Fitting a helical minibinder to an M48 family metallopeptidase

A surface that mixes oily and charged side chains poses two problems at once: a binder must cover the oily ones without stranding any charge away from water. This site, on an M48 family metallopeptidase from Actinomycetota, offered such a mixture across helices and loops. All structures and binding effects described here were computed, and none was measured.

Target sequence: MPVDQRDRHVDNLVARVERQRSAEHIDLLDRAQTLSRRFDLPRPTSVQWSARQKLRWGSCTPSEGSIRISDRMASFPAWVIDYVLVHELAHLTEPNHSRRFHELVAAYPKAERAEGFLIAVSLGHAGDLADAPQQCVVDLQ

Starting binder: GPSRRELIREYRRTLRLLRKYQLGMIAIIREGAAREGIKDRAKIQAAIREVREDVARRRAATIRRYRRLLQ

Computed backbone of the complex, before any changes:
Amino acid sequence: MPVDQRDRHVDNLVARVERQRSAEHIDLLDRAQTLSRRFDLPRPTSVQWSARQKLRWGSCTPSEGSIRISDRMASFPAWVIDYVLVHELAHLTEPNHSRRFHELVAAYPKAERAEGFLIAVSLGHAGDLADAPQQCVVDLQ
Amino acid sequence: GPSRRELIREYRRTLRLLRKYQLGMIAIIREGAAREGIKDRAKIQAAIREVREDVARRRAATIRRYRRLLQ
Repeated sequence: MPVDQRDRHVDNLVARVERQRSAEHIDLLDRAQTLSRRFDLPRPTSVQWSARQKLRWGSCTPSEGSIRISDRMASFPAWVIDYVLVHELAHLTEPNHSRRFHELVAAYPKAERAEGFLIAVSLGHAGDLADAPQQCVVDLQ
Repeated sequence: GPSRRELIREYRRTLRLLRKYQLGMIAIIREGAAREGIKDRAKIQAAIREVREDVARRRAATIRRYRRLLQ
């Protein structure tokens, strides 16, 4: 095996470990329950980091009261993570991006800035706005 | 083709996306500077100015495009 290939493999492993360490320092359920009380949103049963959320930043299963957040966000600012939590908490009662859903999410004061953060991360430095999500950056499908 | 009302709606949506993109890029610059311990305010402000200039160019291009389409 070439030395460059071994070094690249080790770097990838270290990156995974660093993401997991960042995730371990964040109690998502506690954060989501605090946000639920503060903004009068539905109370979740469970909130978990997910390595499987590659195409979305978050998702929920309303019948179970469960929320999943992409572990790619573990190193993001807390106020961005909180935005995605508010977004998914609102989905526990409003499954569509209705007027009511937008009103619920707008109660979070940093919603626009956090949405912008995710748009910028998704598009990168030289991103084309034609490639921006048509509906919602959190649900990037 | 799209109606005049649809074009106006997409124009407004694009402008809102540009505003959000600018806010996001500025937030990324500030978070990155804080994380790396960069305290040079002139350097941080220069990076922010470059983002504002880029967004201004994209905004102008958007206005030209939709003015042409709505003609």

The binder had 71 residues and faced the target mainly with its first helix; every residue numbered above 71 here is the target's. Each trial altered the incumbent, the best design so far, and was compared with it.

Trial 1 made the substitution G24D, at a first-helix glycine that grazed G116, F117 and A120. Predicted binding got far worse. No reliable bound arrangement emerged, probably because this close approach left neither room nor water for a carboxylate.

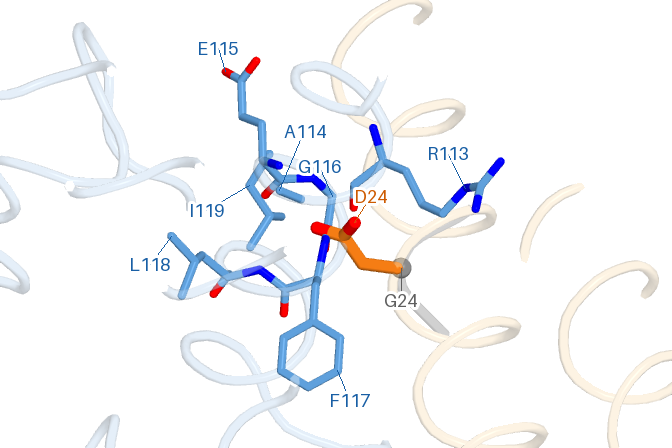
G24D overlaid on the earlier pose near target G116 and F117, with the old residue gray, the new orange and the target blue. In every panel, a dashed line is a polar contact in that particular model; some don't hold up in repeat predictions, and the text doesn't count them.

Trial 2 combined Y21Q, L23F and E31W. Y21 had rested on A120 and hydrogen-bonded to the H125 backbone, L23 touched E112, and E31 met P77 and hydrogen-bonded to W79. The modelled grip was far looser. With no dependable placement, lost contacts and added bulk were both plausible causes.

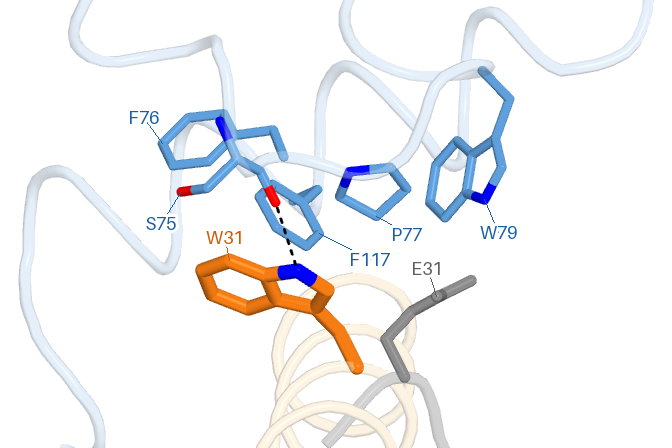
E31W beside target P77 and W79.

Trial 3 brought L17M, R19H and K20Q. L17 had touched A132, R19 formed a salt bridge with E112, and K20 lay along E112, E115 and I119, pairing with E115. Expected binding dropped sharply. The complex became uncertain, perhaps because two positive partners for the target's glutamates disappeared together.

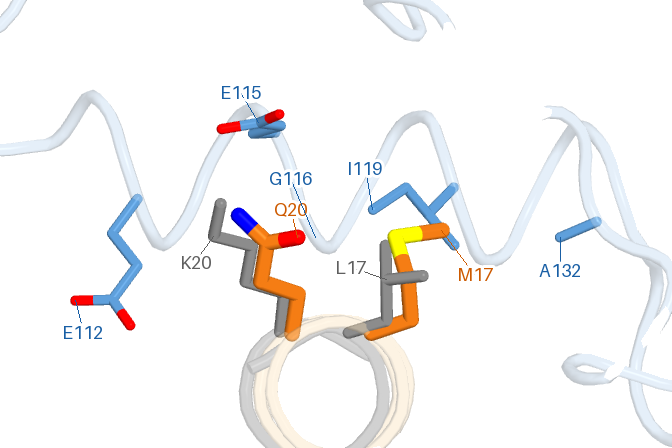
K20Q and L17M near target E112, E115, I119 and A132.

Trial 4 paired R13W with R58Q. R13 had leaned on Q134 and hydrogen-bonded to the P133 backbone, while R58, on the second helix, bonded to the G127 backbone. The computed verdict was favorable, and both were kept. W13 lay against Q134, Q58 brushed L129, and L17 and Y21 reached I119. Better nonpolar packing may have outweighed the lost hydrogen bonds.

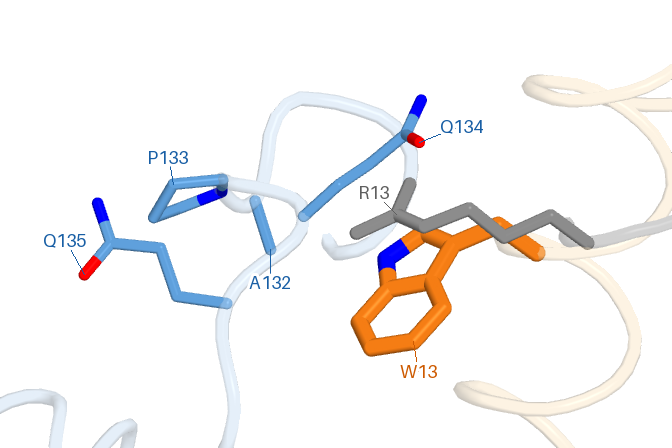
R13W alongside target A132 through Q135.

Trial 5 introduced L17W, E50P and T62R. L17 had nestled against I119 and L129; the other two, on the second helix, had no lasting contacts. The prediction was much looser binding. No convincing complex formed: tryptophan may have crowded the interface, or proline disrupted its helix.

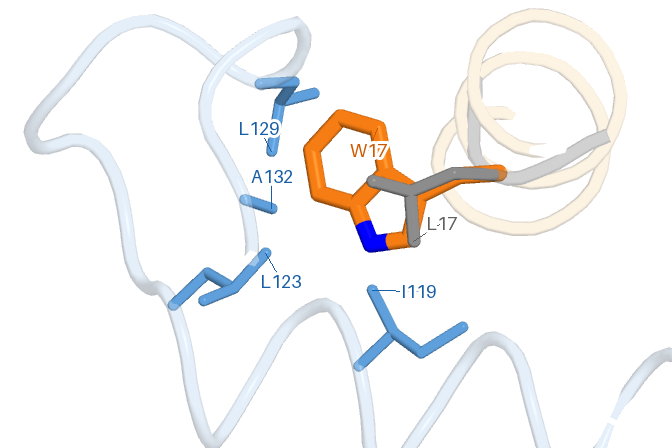
L17W overlaid on the earlier pose near target I119 and L129.

Trial 6 tested R30E, at a first-helix position with no consistent target contact. Predicted binding got better, and E30 was retained. It made no consistent contact either, so the contacts did not explain the gain.

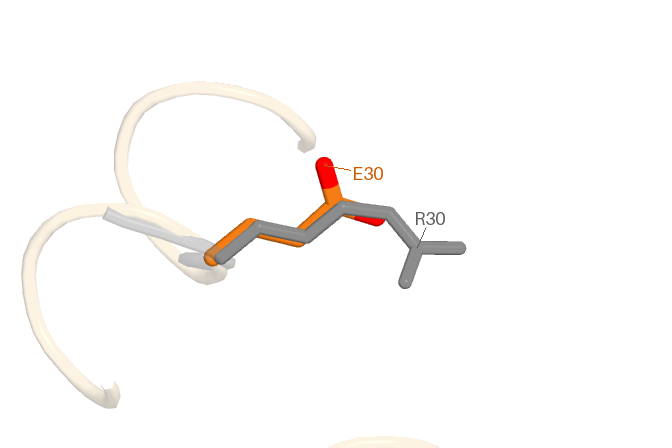
R30E, with no target residue close enough to draw.

Trial 7 made L18F, where leucine had touched L129. The modelled grip was tighter, and this became the incumbent. F18 still met L129, and Q58 gained a hydrogen bond to that residue's backbone. The larger ring may have settled the binder against this part of the target.

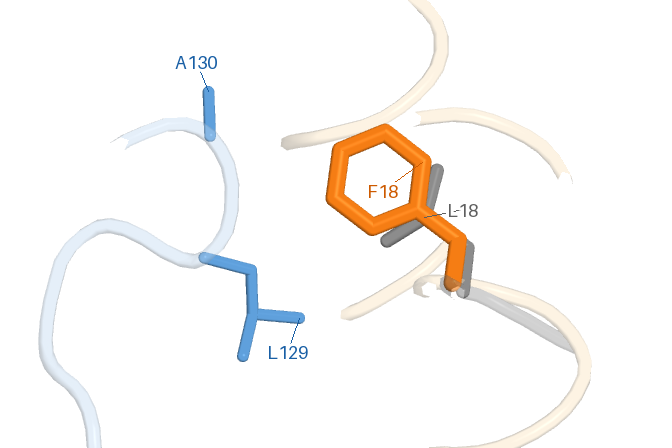
L18F beside target L129 and A130.

Trial 8 joined W13R with K20A. W13 had by then spread over A132, P133 and Q134, and K20 contacted E115 and I119. Expected binding went down steeply. R13 touched Q134 and bonded to its backbone, but A20 only skimmed the target. Y21 lost L123, and a salt bridge that E30 had acquired with R113 vanished. Losing lysine's charge and reach probably hurt, though losing tryptophan could have too.

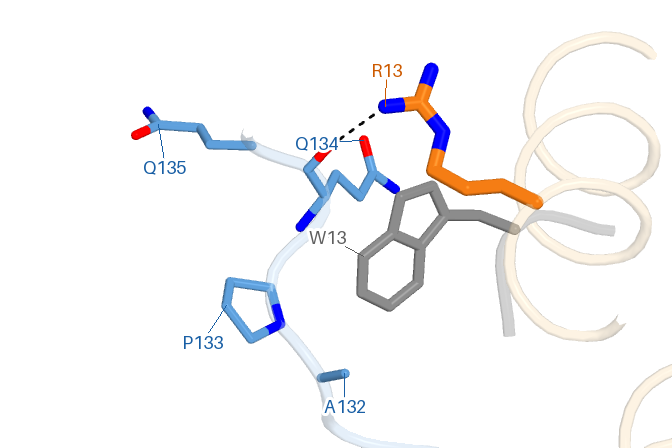
W13R near target P133 and Q134.

Trial 9 combined T14S, Y21K and M25L. T14 had no regular partner, M25 touched A120, and Y21 covered I119, A120, L123 and L129 while bonding to the H125 backbone. The computed call was strongly unfavorable. S14 grazed L129, L25 met A120 and H125, and Q58 lost L129. K21 bonded to the H125 and G127 backbones but packed only against L129, suggesting that hydrogen bonds could not replace the ring's coverage.

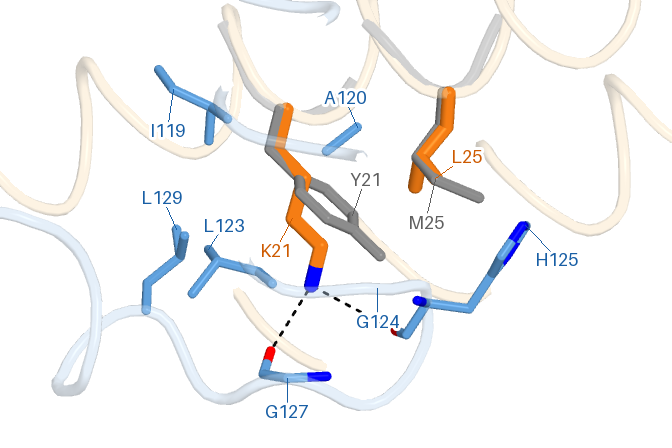
Y21K and M25L among target A120, H125, G127 and L129.

Trial 10 brought F18L, M25R and Q58K. F18 had contacted L129, M25 contacted A120, and Q58 touched L129 and bonded to the G127 and L129 backbones. Tighter binding was predicted, and all three were carried forward. L18 kept L129, R25 spanned A120 and H125, and K58 lay on G127 and bonded to the A126 backbone. The two long side chains may have suited this loop, though neither was tested alone in this step.

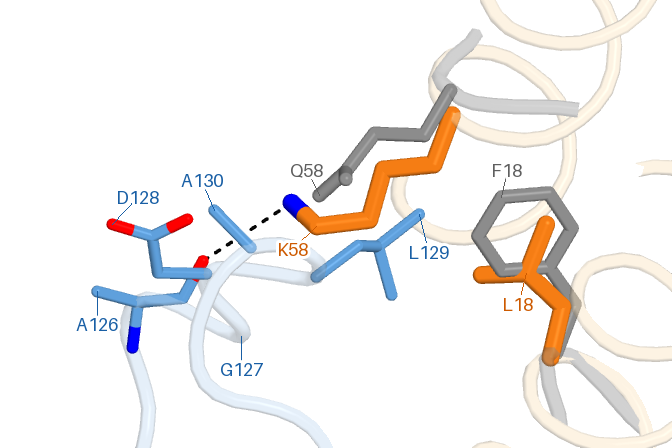
Q58K and F18L beside target A126 through A130.

Trial 11 tested T14L, where threonine just reached L129. Predicted binding stayed about where it was, so T14 remained. Leucine packed against L129, but the added contact apparently bought little.

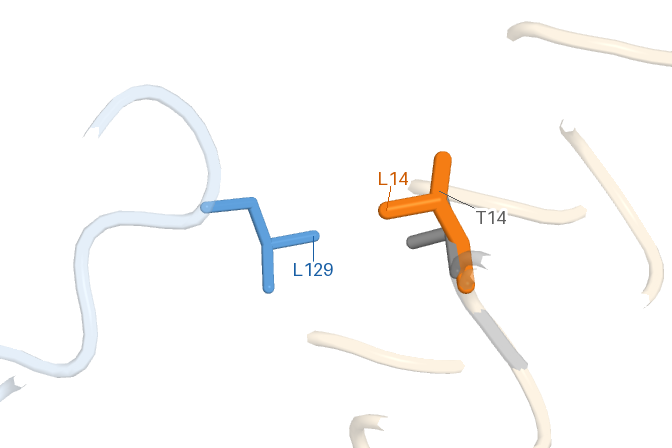
T14L next to target L129.

Trial 12 made R25N, replacing the arginine lying across A120 and H125. The modelled grip was far looser. N25 scarcely reached A120, Y21 lost G127, and K58 lost both its loop contacts. Asparagine was probably too short and polar to cover the surface.

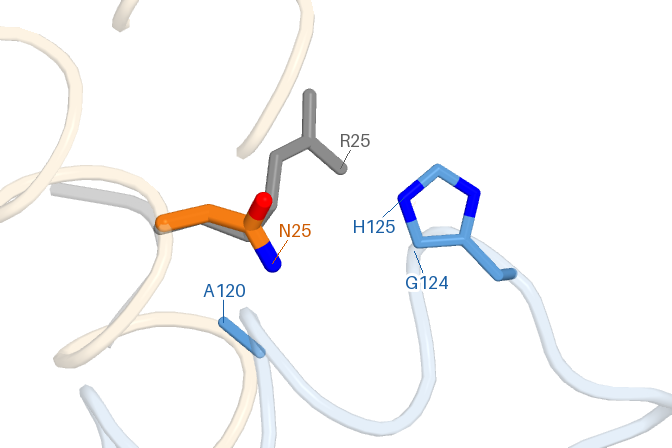
R25N near target A120, G124 and H125.

Trial 13 combined L18T, L23V and E31V. L18 had touched L129, L23 touched E112, and E31 met P77 and W79, hydrogen-bonding to the latter. Expected binding went up, and the trio entered the incumbent. T18 kept L129, V23 moved to R113, and V31 kept P77. E10 gained Q134, T14 gained A130 and Y21 regained L129, although the R19 salt bridge and Y21's bond to H125 disappeared. Smaller side chains may jointly have let the helix reseat.

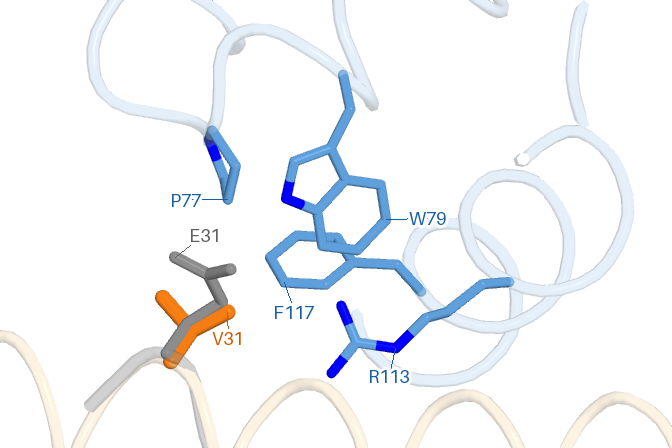
E31V near target P77 and W79.

Trial 14 tested I28E, at an isoleucine resting on F117 and A120. The computed verdict was unfavorable. E28 kept F117 and hydrogen-bonded to H125 but lost A120. The new bond probably did not repay the cost of putting a charge on a nonpolar patch.

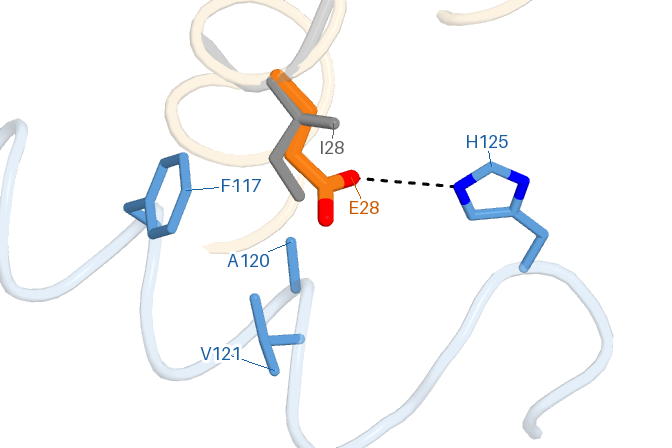
I28E among target F117, A120 and H125.

Trial 15 introduced Y21Q, R65Y and Y66H. Y21 had covered its four nonpolar partners and bonded to the G124 backbone. On the second helix, R65 formed salt bridges with D128 and D131 and touched A130, which Y66 grazed. The prediction was looser binding. Q21 kept only I119 and the backbone bond, while Y65 and H66 made no lasting contact. Lost packing and lost charge pairing could both have contributed.

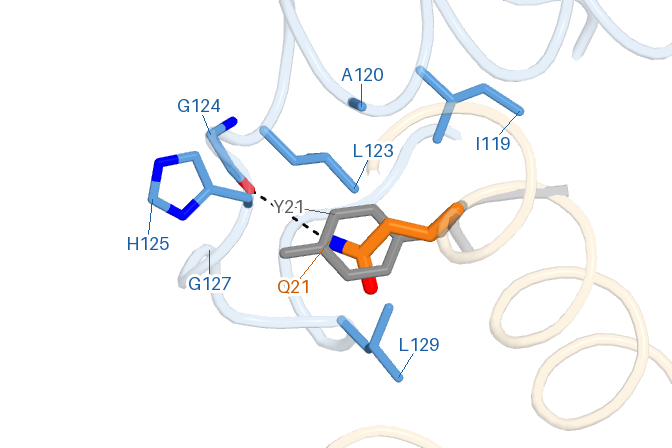
Y21Q near target I119, L123, G124 and L129.

Trial 16 brought R25P, R35F and R65L. R25 had lain on A120 and H125, hydrogen-bonding to the histidine, R35 bonded to the S75 backbone, and R65 paired with both aspartates. Predicted binding got far worse. No trustworthy complex remained, possibly because proline distorted the main binding helix while three arginines' polar contacts were removed.

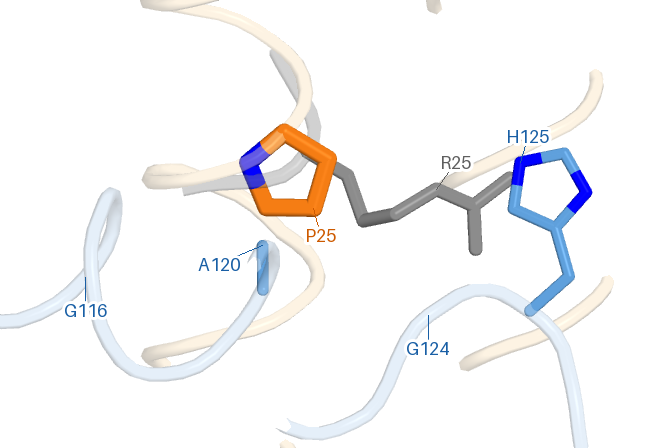
R25P overlaid on the earlier pose near target A120 and H125.

Trial 17 combined K20A, Y21F and K58E. K20 had held E115 and I119, Y21 had its broad packing and G124 bond, and K58 touched L129. The modelled grip was far looser. A20 and E58 only brushed the target, and F21 lost I119 and the hydrogen bond. R16 and R19 paired with E115 and E112, apparently without compensating. Placing glutamate near the target's aspartates may have added to the damage.

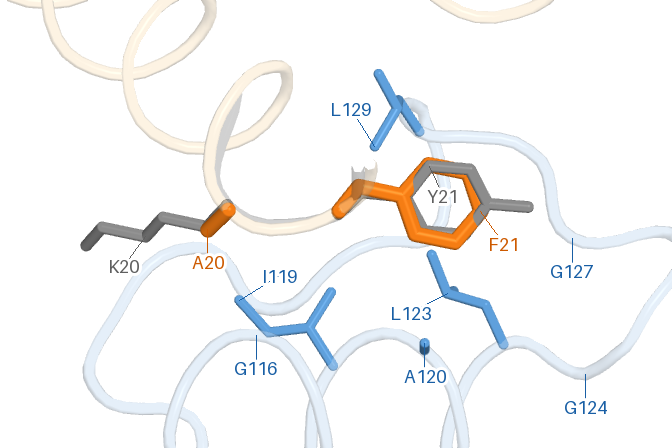
Y21F and K20A near target G116, I119, A120 and L123.

The best design overall came from trial 13 and was predicted to bind far better than the start, with a confidently modelled interface. It carried R13W, L18T, L23V, M25R, R30E, E31V and R58K.

Final binder: GPSRRELIREYRWTLRLTRKYQVGRIAIIEVGAAREGIKDRAKIQAAIREVREDVARKRAATIRRYRRLLQ

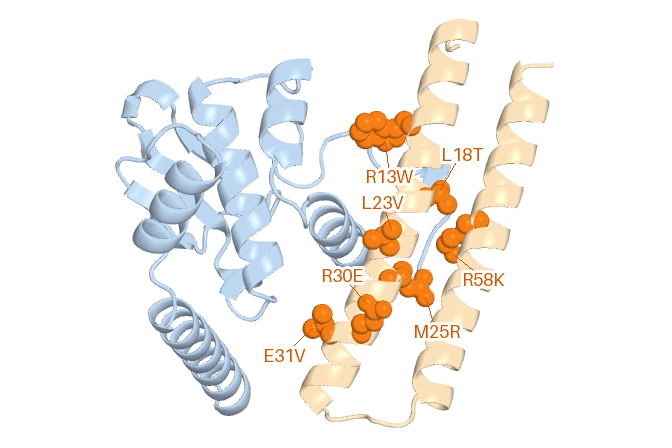
The final complex, target pale blue and binder pale orange, with side chains that differ from the start as orange spheres.

The predictions favor a binder that covers the target's nonpolar center: tyrosine at 21 over I119, A120, L123 and L129, a hydrophobic residue at 28 on F117 and A120, and a long side chain at 25 across A120 and H125. Around this center they favor complementary charges, with K20 facing E115, E30 facing R113, and R65 facing D128 and D131. Tryptophan at 13, leucine at 17, lysine at 58 and compact residues at 18, 23 and 31 completed the best model, although phenylalanine also did well at 18. Support for positions changed only in groups, including 20, 21 and 65, is indirect.

The clearest things to avoid, by these predictions, are an acid at 28 or in place of the glycine at 24, and a short polar residue at 25. Every variant that removed K20 or Y21, or put proline into a helix, was also predicted to bind worse.